# Shaping a minibinder against a DUF7344 protein

Target, a DUF7344 domain-containing protein from Natronosalvus: MPEDEPAIDEEDYVETAPLLASDSFYRALVERPRRRVLYYLLEREECSVDELADVLAGWETTTETMVAPDRRRQHELSLVHRHLPLLSEAGLVAYDSESGEISLVTVPEPAKALVRRAIEVETA

Starting binder, 91 residues: MSEKKEKLIKLIKKLAKKHPKAVKKILKEVGKRIDDISKPEGRIKLAMDLKDIAKEDGMDSDDFSELTQRLFYVFSHTNDKEEIKEFLKLV

The predicted pose of the binder on its target:
Amino acid sequence: MPEDEPAIDEEDYVETAPLLASDSFYRALVERPRRRVLYYLLEREECSVDELADVLAGWETTTETMVAPDRRRQHELSLVHRHLPLLSEAGLVAYDSESGEISLVTVPEPAKALVRRAIEVETA
Amino acid sequence: MSEKKEKLIKLIKKLAKKHPKAVKKILKEVGKRIDDISKPEGRIKLAMDLKDIAKEDGMDSDDFSELTQRLFYVFSHTNDKEEIKEFLKLV
Repeated sequence: MPEDEPAIDEEDYVETAPLLASDSFYRALVERPRRRVLYYLLEREECSVDELADVLAGWETTTETMVAPDRRRQHELSLVHRHLPLLSEAGLVAYDSESGEISLVTVPEPAKALVRRAIEVETA
Repeated sequence: MSEKKEKLIKLIKKLAKKHPKAVKKILKEVGKRIDDISKPEGRIKLAMDLKDIAKEDGMDSDDFSELTQRLFYVFSHTNDKEEIKEFLKLV
């Protein structure tokens, strides 16, 4: 029985090709915190830096992570100074540094699928 | 681990005084999804849902962050659902 072949919508193909050919998109995916931010936004569409810092601190359960008073602040600083600017430069998020508000830019489904898959296969 | 569990117990008792409903809901949710804690994807989905519970009850962000880190640490090293029952008795 032949499976229904999923038709690649011409609009999806056009929207996808520039992003998936972009070095900045893959650069954004290299580090775990950025993949985790993107995953959060795929589920919630928008959030604040404070919400991200809270969730990332709770998410970090590694054997090397001890509960420390400053862990949340460390996530907040790395988000503000490194991860969110890079994600914004890659065209993946809209980040208002004055308000701390973050929203996901419209991202084609193939790129969303890649982010979800990357999270699914994360170790530890 | 005994030290990590003792600190978690102390925190649960502390927060249950201010946020008994939220702490109970958080513990129940962790118990239902305890197998998810071993995977990064499961941890973030769980943490997002726990944050919603804590935010609704007005729990301080630092308290929420400490509670989730301690819960995830303990249950990433043991997958013992019965300990959730013991923690629920503290609320």

The site is mostly helical, mixing target aromatics Y39, Y40 and W59 with smaller target residues V55, A57 and G58 and charged target residues R44, E51 and D54. The binder meets it mainly through helices 3 and 4. All structures and outcomes here are computed predictions, untested by experiment.

Each round alters the running best. Residues belong to the binder unless marked as the target's.

## The middle of helices 3 and 4

Q: In round 1, what is the binding consequence of K51Y?

A: Predicted binding is greatly enhanced, and K51Y is kept. Lysine forms a salt bridge with target D54, whereas tyrosine lies against target E51, D54 and V55. The broad ring probably repays the loss of that bridge and of those made by D49 and K55.

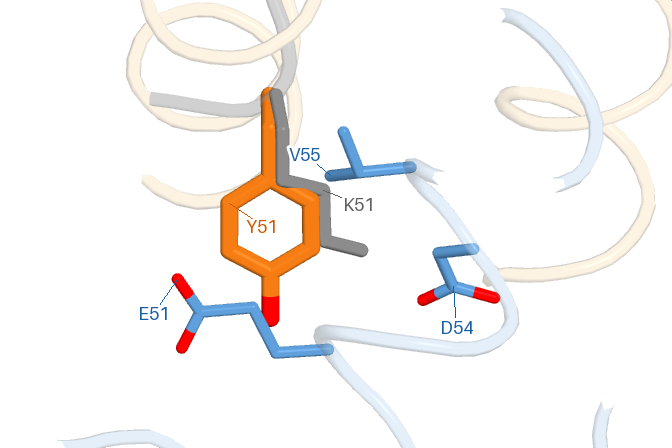
K51Y beside target E51, D54 and V55, with the old side chain gray, the new one orange and target residues blue. Here and below, any dashes link polar atoms that lie close in one sampled model; some don't hold up in repeat predictions, and the text doesn't count them.

Q: In round 2, is K4A/S65V deleterious to binding?

A: No, it is predicted to help, and both substitutions carry forward. On helix 4, position 65 trades target R72 for target D54, A57 and V67, plausibly a better setting for a nonpolar side chain. On helix 1, K4A removes only a faint contact. Neither is tested alone.

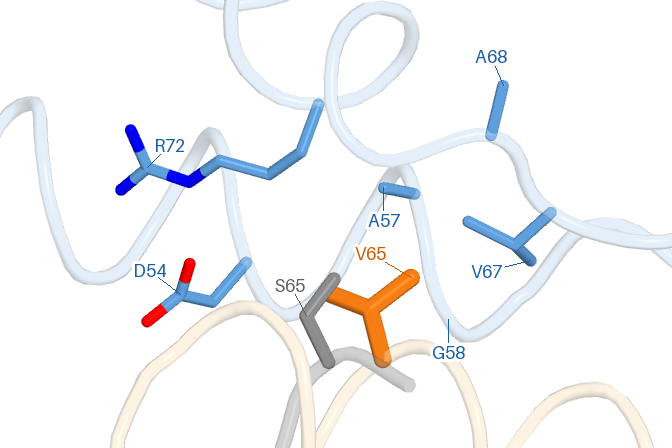
S65V near target D54, A57, V67 and R72.

Q: In round 3, is the effect of M48D on affinity positive, negative or null?

A: Strongly negative in the prediction, so M48 stays. Methionine rests against target Y40, E43 and R44, while the variant cannot be placed reliably. Aspartate is probably too short and too polar, and target E43 may repel it.

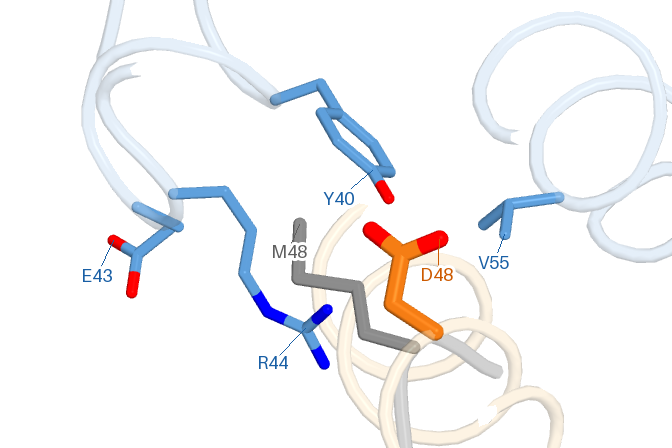
M48D laid onto the earlier pose, with target Y40, E43, R44 and V55.

Q: In round 4, how does A47G look for binding?

A: Promising: modelled binding improves, and G47 is kept. Both residues only graze target V55. Elsewhere, F64 gains contact with that valine and D49 loses a salt bridge to target R44. Removing the methyl may let the helices settle differently, but the contacts give no clear explanation.

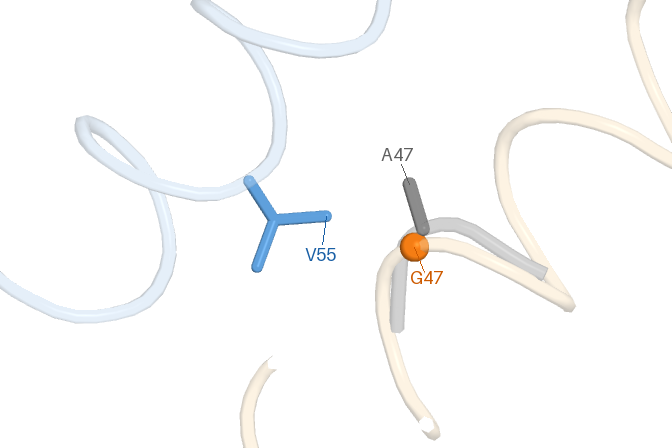
A47G beside target V55.

Q: In round 5, how does M48L/D52K/S61V/E66D compare with the running best?

A: It falls far short in predicted affinity and is dropped, with no dependable bound arrangement. D52K puts a positive charge where a salt bridge to target R44 lay, S61V removes the hydroxyl that bonds to target D54, and M48L reshapes a well-packed side chain. E66 has no lasting contact. The blame cannot be divided.

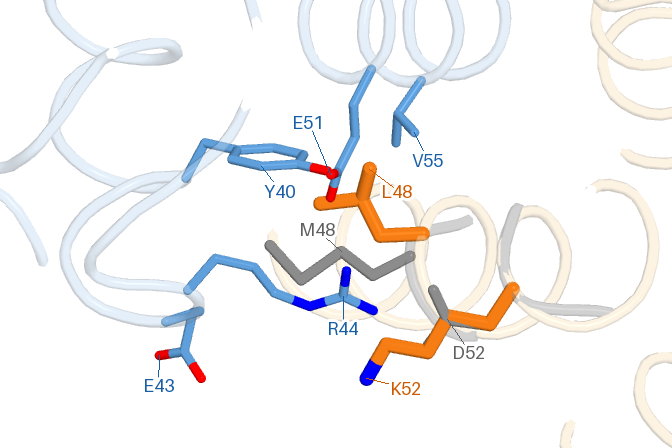
M48L/D52K laid onto the earlier pose, near target Y40, E43, R44 and E51.

## Around target Y39 and G58

Q: In round 6, what does K45R do to binding?

A: Predicted binding is essentially unaltered, so K45 stays. On helix 3, arginine preserves the contact with target E43 and adds a hydrogen bond to target Y39, while D49 regains its salt bridge. Extra polar contacts need not improve a design.

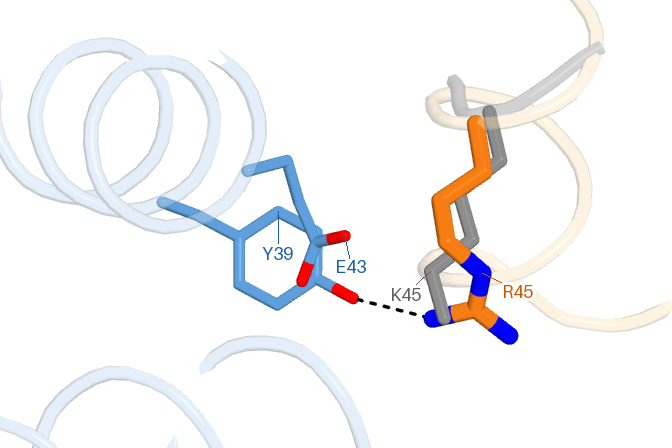
K45R beside target Y39 and E43.

Q: In round 7, is I44F/V65T/R70K/F72L deleterious?

A: Yes, severely so in the prediction, and it is discarded. I44 touches target Y39, Y40 and W59; phenylalanine loses the tryptophan and reaches target R36, V55 and L56. T65 loses target A57 and R72, L72 moves from target G58 to W59, and K70 is peripheral. R43 also loses its hydrogen bond to the target W59 backbone. The interface may have shifted, but no single cause is isolated.

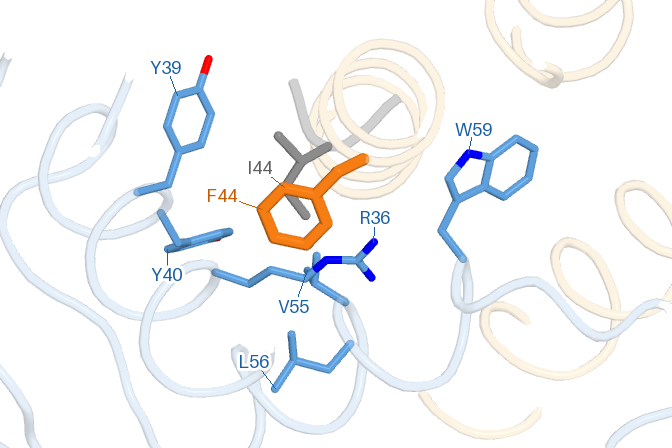
I44F among target R36, Y39, Y40, V55, L56 and W59.

Q: In round 8, is the effect of S2E/I44Y/V65S/F72Y positive, negative or null?

A: The computed effect is strongly negative, and nothing is kept. Y44 holds target Y39 and W59 but loses target Y40, and S65 gives up target D54 and A57. Y72 still meets target G58, while position 2 stays off the interface. Undoing V65 is a plausible cost, though unproven.

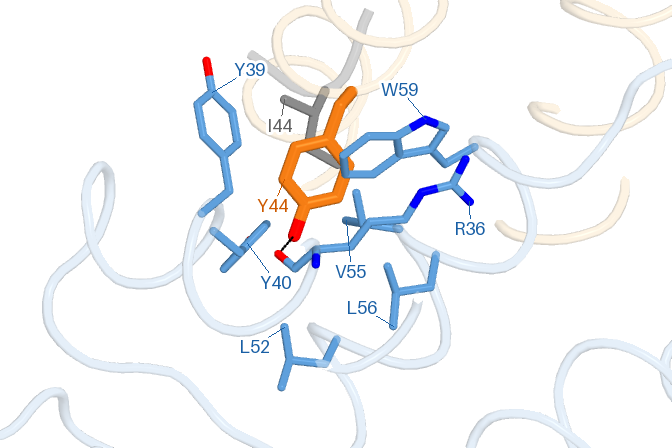
I44Y near target R36, Y39, Y40 and W59.

## Along helices 3 and 4

Q: In round 9, how does V65I look for binding?

A: Unremarkable, with predicted binding about the same, so V65 remains. Both side chains touch target D54, A57 and R72, suggesting that the extra carbon fits but adds little.

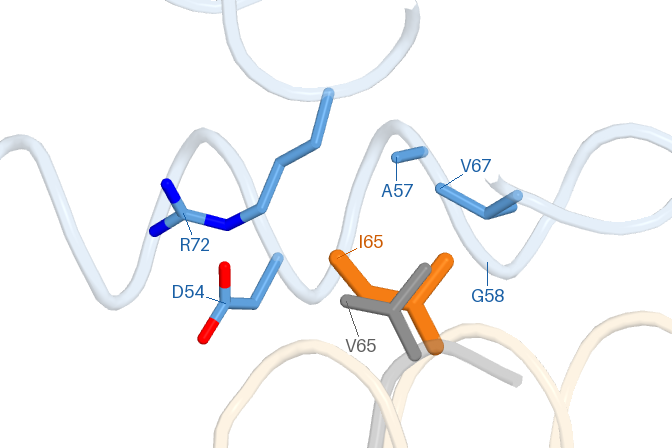
V65I beside target D54, A57 and R72.

Q: In round 10, how does D49Q compare with the running best?

A: It matches it closely in modelled affinity and is not adopted. Either residue only brushes target R44 from helix 3, so the negative charge appears dispensable.

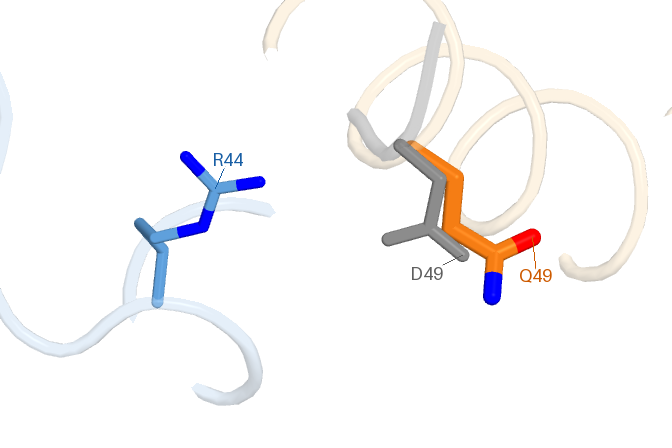
D49Q beside target R44.

Q: In round 11, what is the binding consequence of I44L/F72W?

A: Binding is expected to be about unaltered, and the running best stands. Leucine keeps isoleucine's contacts with target Y39, Y40 and W59, and tryptophan meets target G58 as phenylalanine does. Similar chemistry seems to do a similar job.

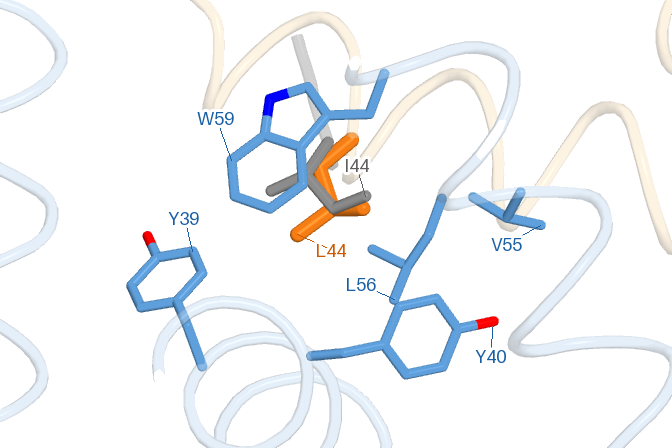
I44L against target Y39, Y40 and W59.

Q: In round 12, is I9V/I44Y/D49H/F72N deleterious?

A: No, it is predicted to be advantageous and becomes the running best. Y44 hydrogen-bonds to target R36 and E122, nestles against target Y39, W59 and I119, and makes a backbone hydrogen bond with target W59. Where F72 simply rests on target G58, N72 bonds to its backbone and touches target T61. V9 makes no steady contact, and H49 only skims target R44.

The polar tips of Y44 and N72 probably help, but neither is isolated. I44Y also appears in round 8 without these bonds, so its value seems to depend on the accompanying residues.

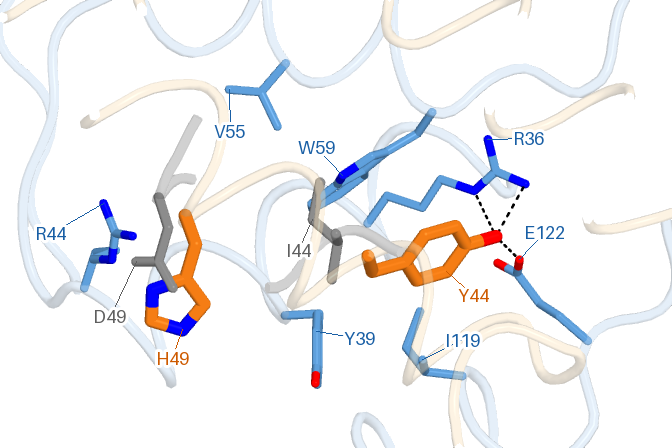
I44Y/D49H with target R36, Y39, R44, W59, I119 and E122.

Q: In round 13, is the effect of Y51V positive, negative or null?

A: Negative for predicted affinity, so Y51 stays. Valine retains target E51 but no longer reaches target D54 or V55, supporting the idea that the ring's breadth matters.

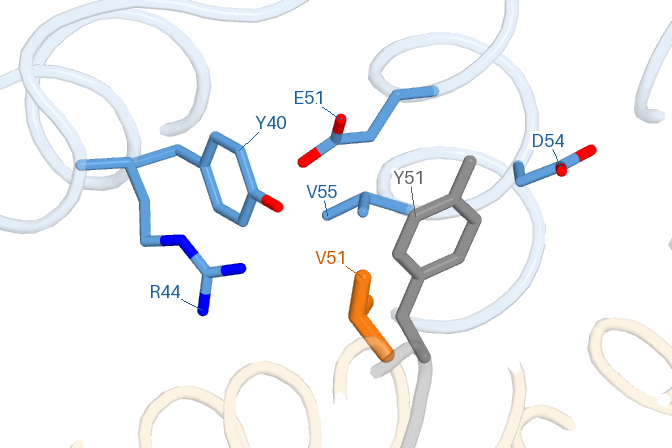
Y51V near target E51, D54 and V55.

## The edges of the interface

Q: In round 14, how does K45R look on the present running best?

A: Poor: modelled binding deteriorates, and K45 is retained. Lysine now leans on target Y39. Arginine hydrogen-bonds to that tyrosine, while E41 loses its own bond and packing there. Competition with E41 could explain why a substitution that is neutral in round 6 now carries a cost.

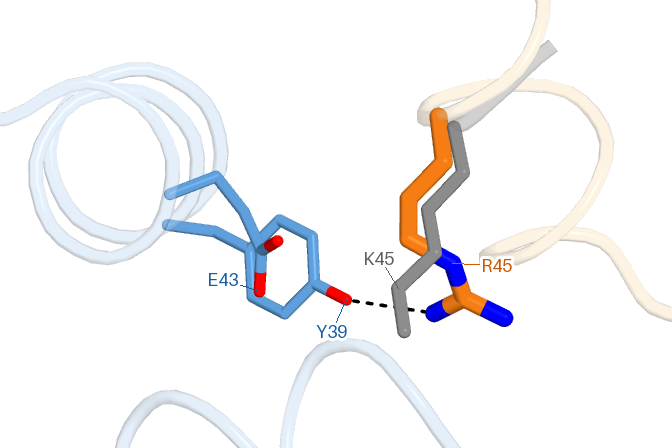
K45R with target Y39 and E43.

Q: In round 15, how does D62N compare with the running best?

A: The two are closely matched in predicted affinity, and D62 stays. Either residue on helix 4 touches target P69, a contact that apparently needs no charge.

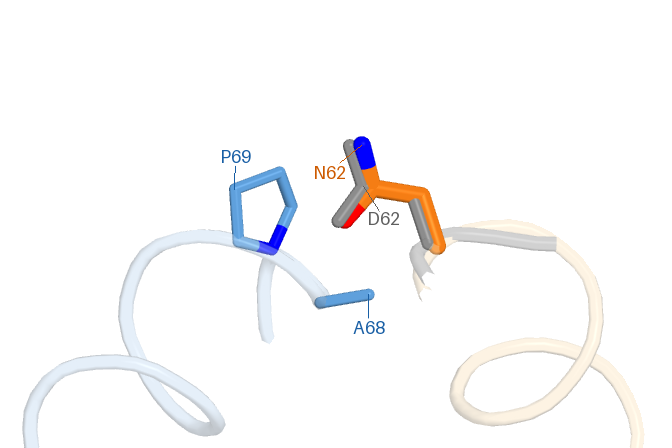
D62N beside target A68 and P69.

Q: In round 16, what does E41R/H77R do to binding?

A: Computed binding is reduced, and the pair is dropped. R41 gains a salt bridge with target E120 but gives up glutamate's hydrogen bond to target Y39 and packing against target Y39 and I119. The backbone bond between Y44 and target W59 also goes, while R77 merely grazes target T61. The new bridge may be a poor trade, although neither substitution is tested alone.

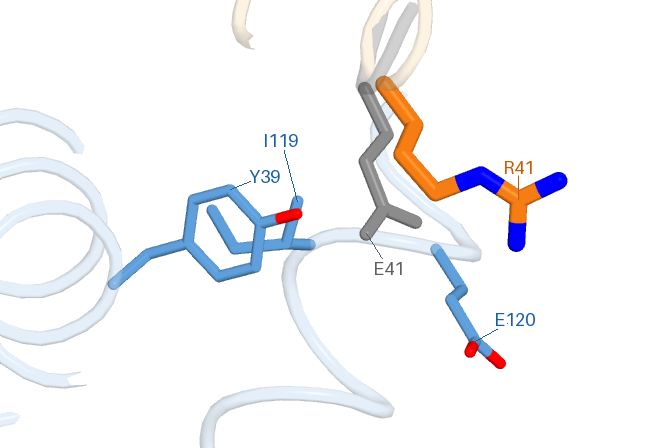
E41R near target Y39, I119 and E120.

Q: In round 17, is R43N deleterious?

A: Yes, predicted binding falls sharply, and R43 stays. Both residues hardly reach target W59 from helix 3. Y44 loses its backbone bond to that tryptophan, and E41 comes near the like-charged target E120. These indirect changes may contribute, but do not readily explain so large a loss.

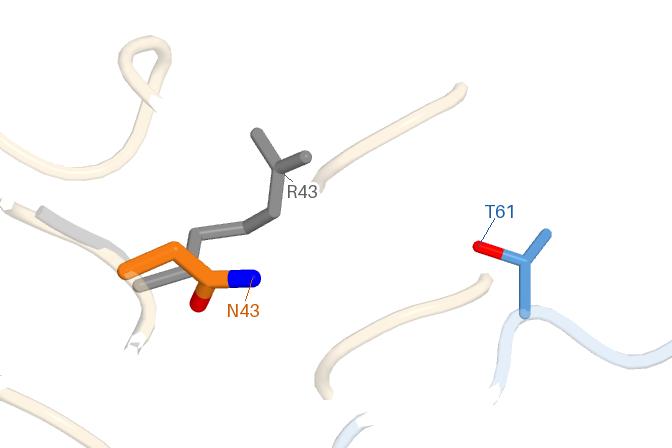
R43N with target T61.

## What this target wants

The best design comes from round 12. It carries K4A/I9V/I44Y/A47G/D49H/K51Y/S65V/F72N and is predicted to bind far better than the start, with a confidently modelled interface.

Final binder: MSEAKEKLVKLIKKLAKKHPKAVKKILKEVGKRIDDISKPEGRYKLGMHLYDIAKEDGMDSDDFVELTQRLNYVFSHTNDKEEIKEFLKLV

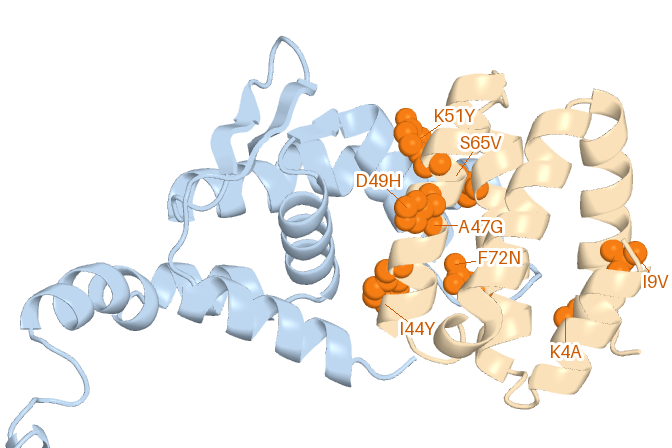
The final complex, with the target pale blue, the binder pale orange and side chains that differ from the start as orange spheres.

On helix 3, the predictions favor a broad aromatic at 51 over target D54 and V55, methionine at 48 against target Y40 and R44, and glycine at 47. On helix 4, they favor valine or isoleucine at 65, against target D54 and A57. Tyrosine at 44 and asparagine at 72 supply hydrogen bonds in the best design, though they succeed only as part of a group.

The predictions also favor keeping R43 and K45 and, on less direct evidence, the polar contacts of E41, D52 and S61. Positions 49 and 62 tolerate losing their charge. The changes to avoid are aspartate at 48, shrinking 51 to valine, and adding polar contacts that displace existing ones around target Y39.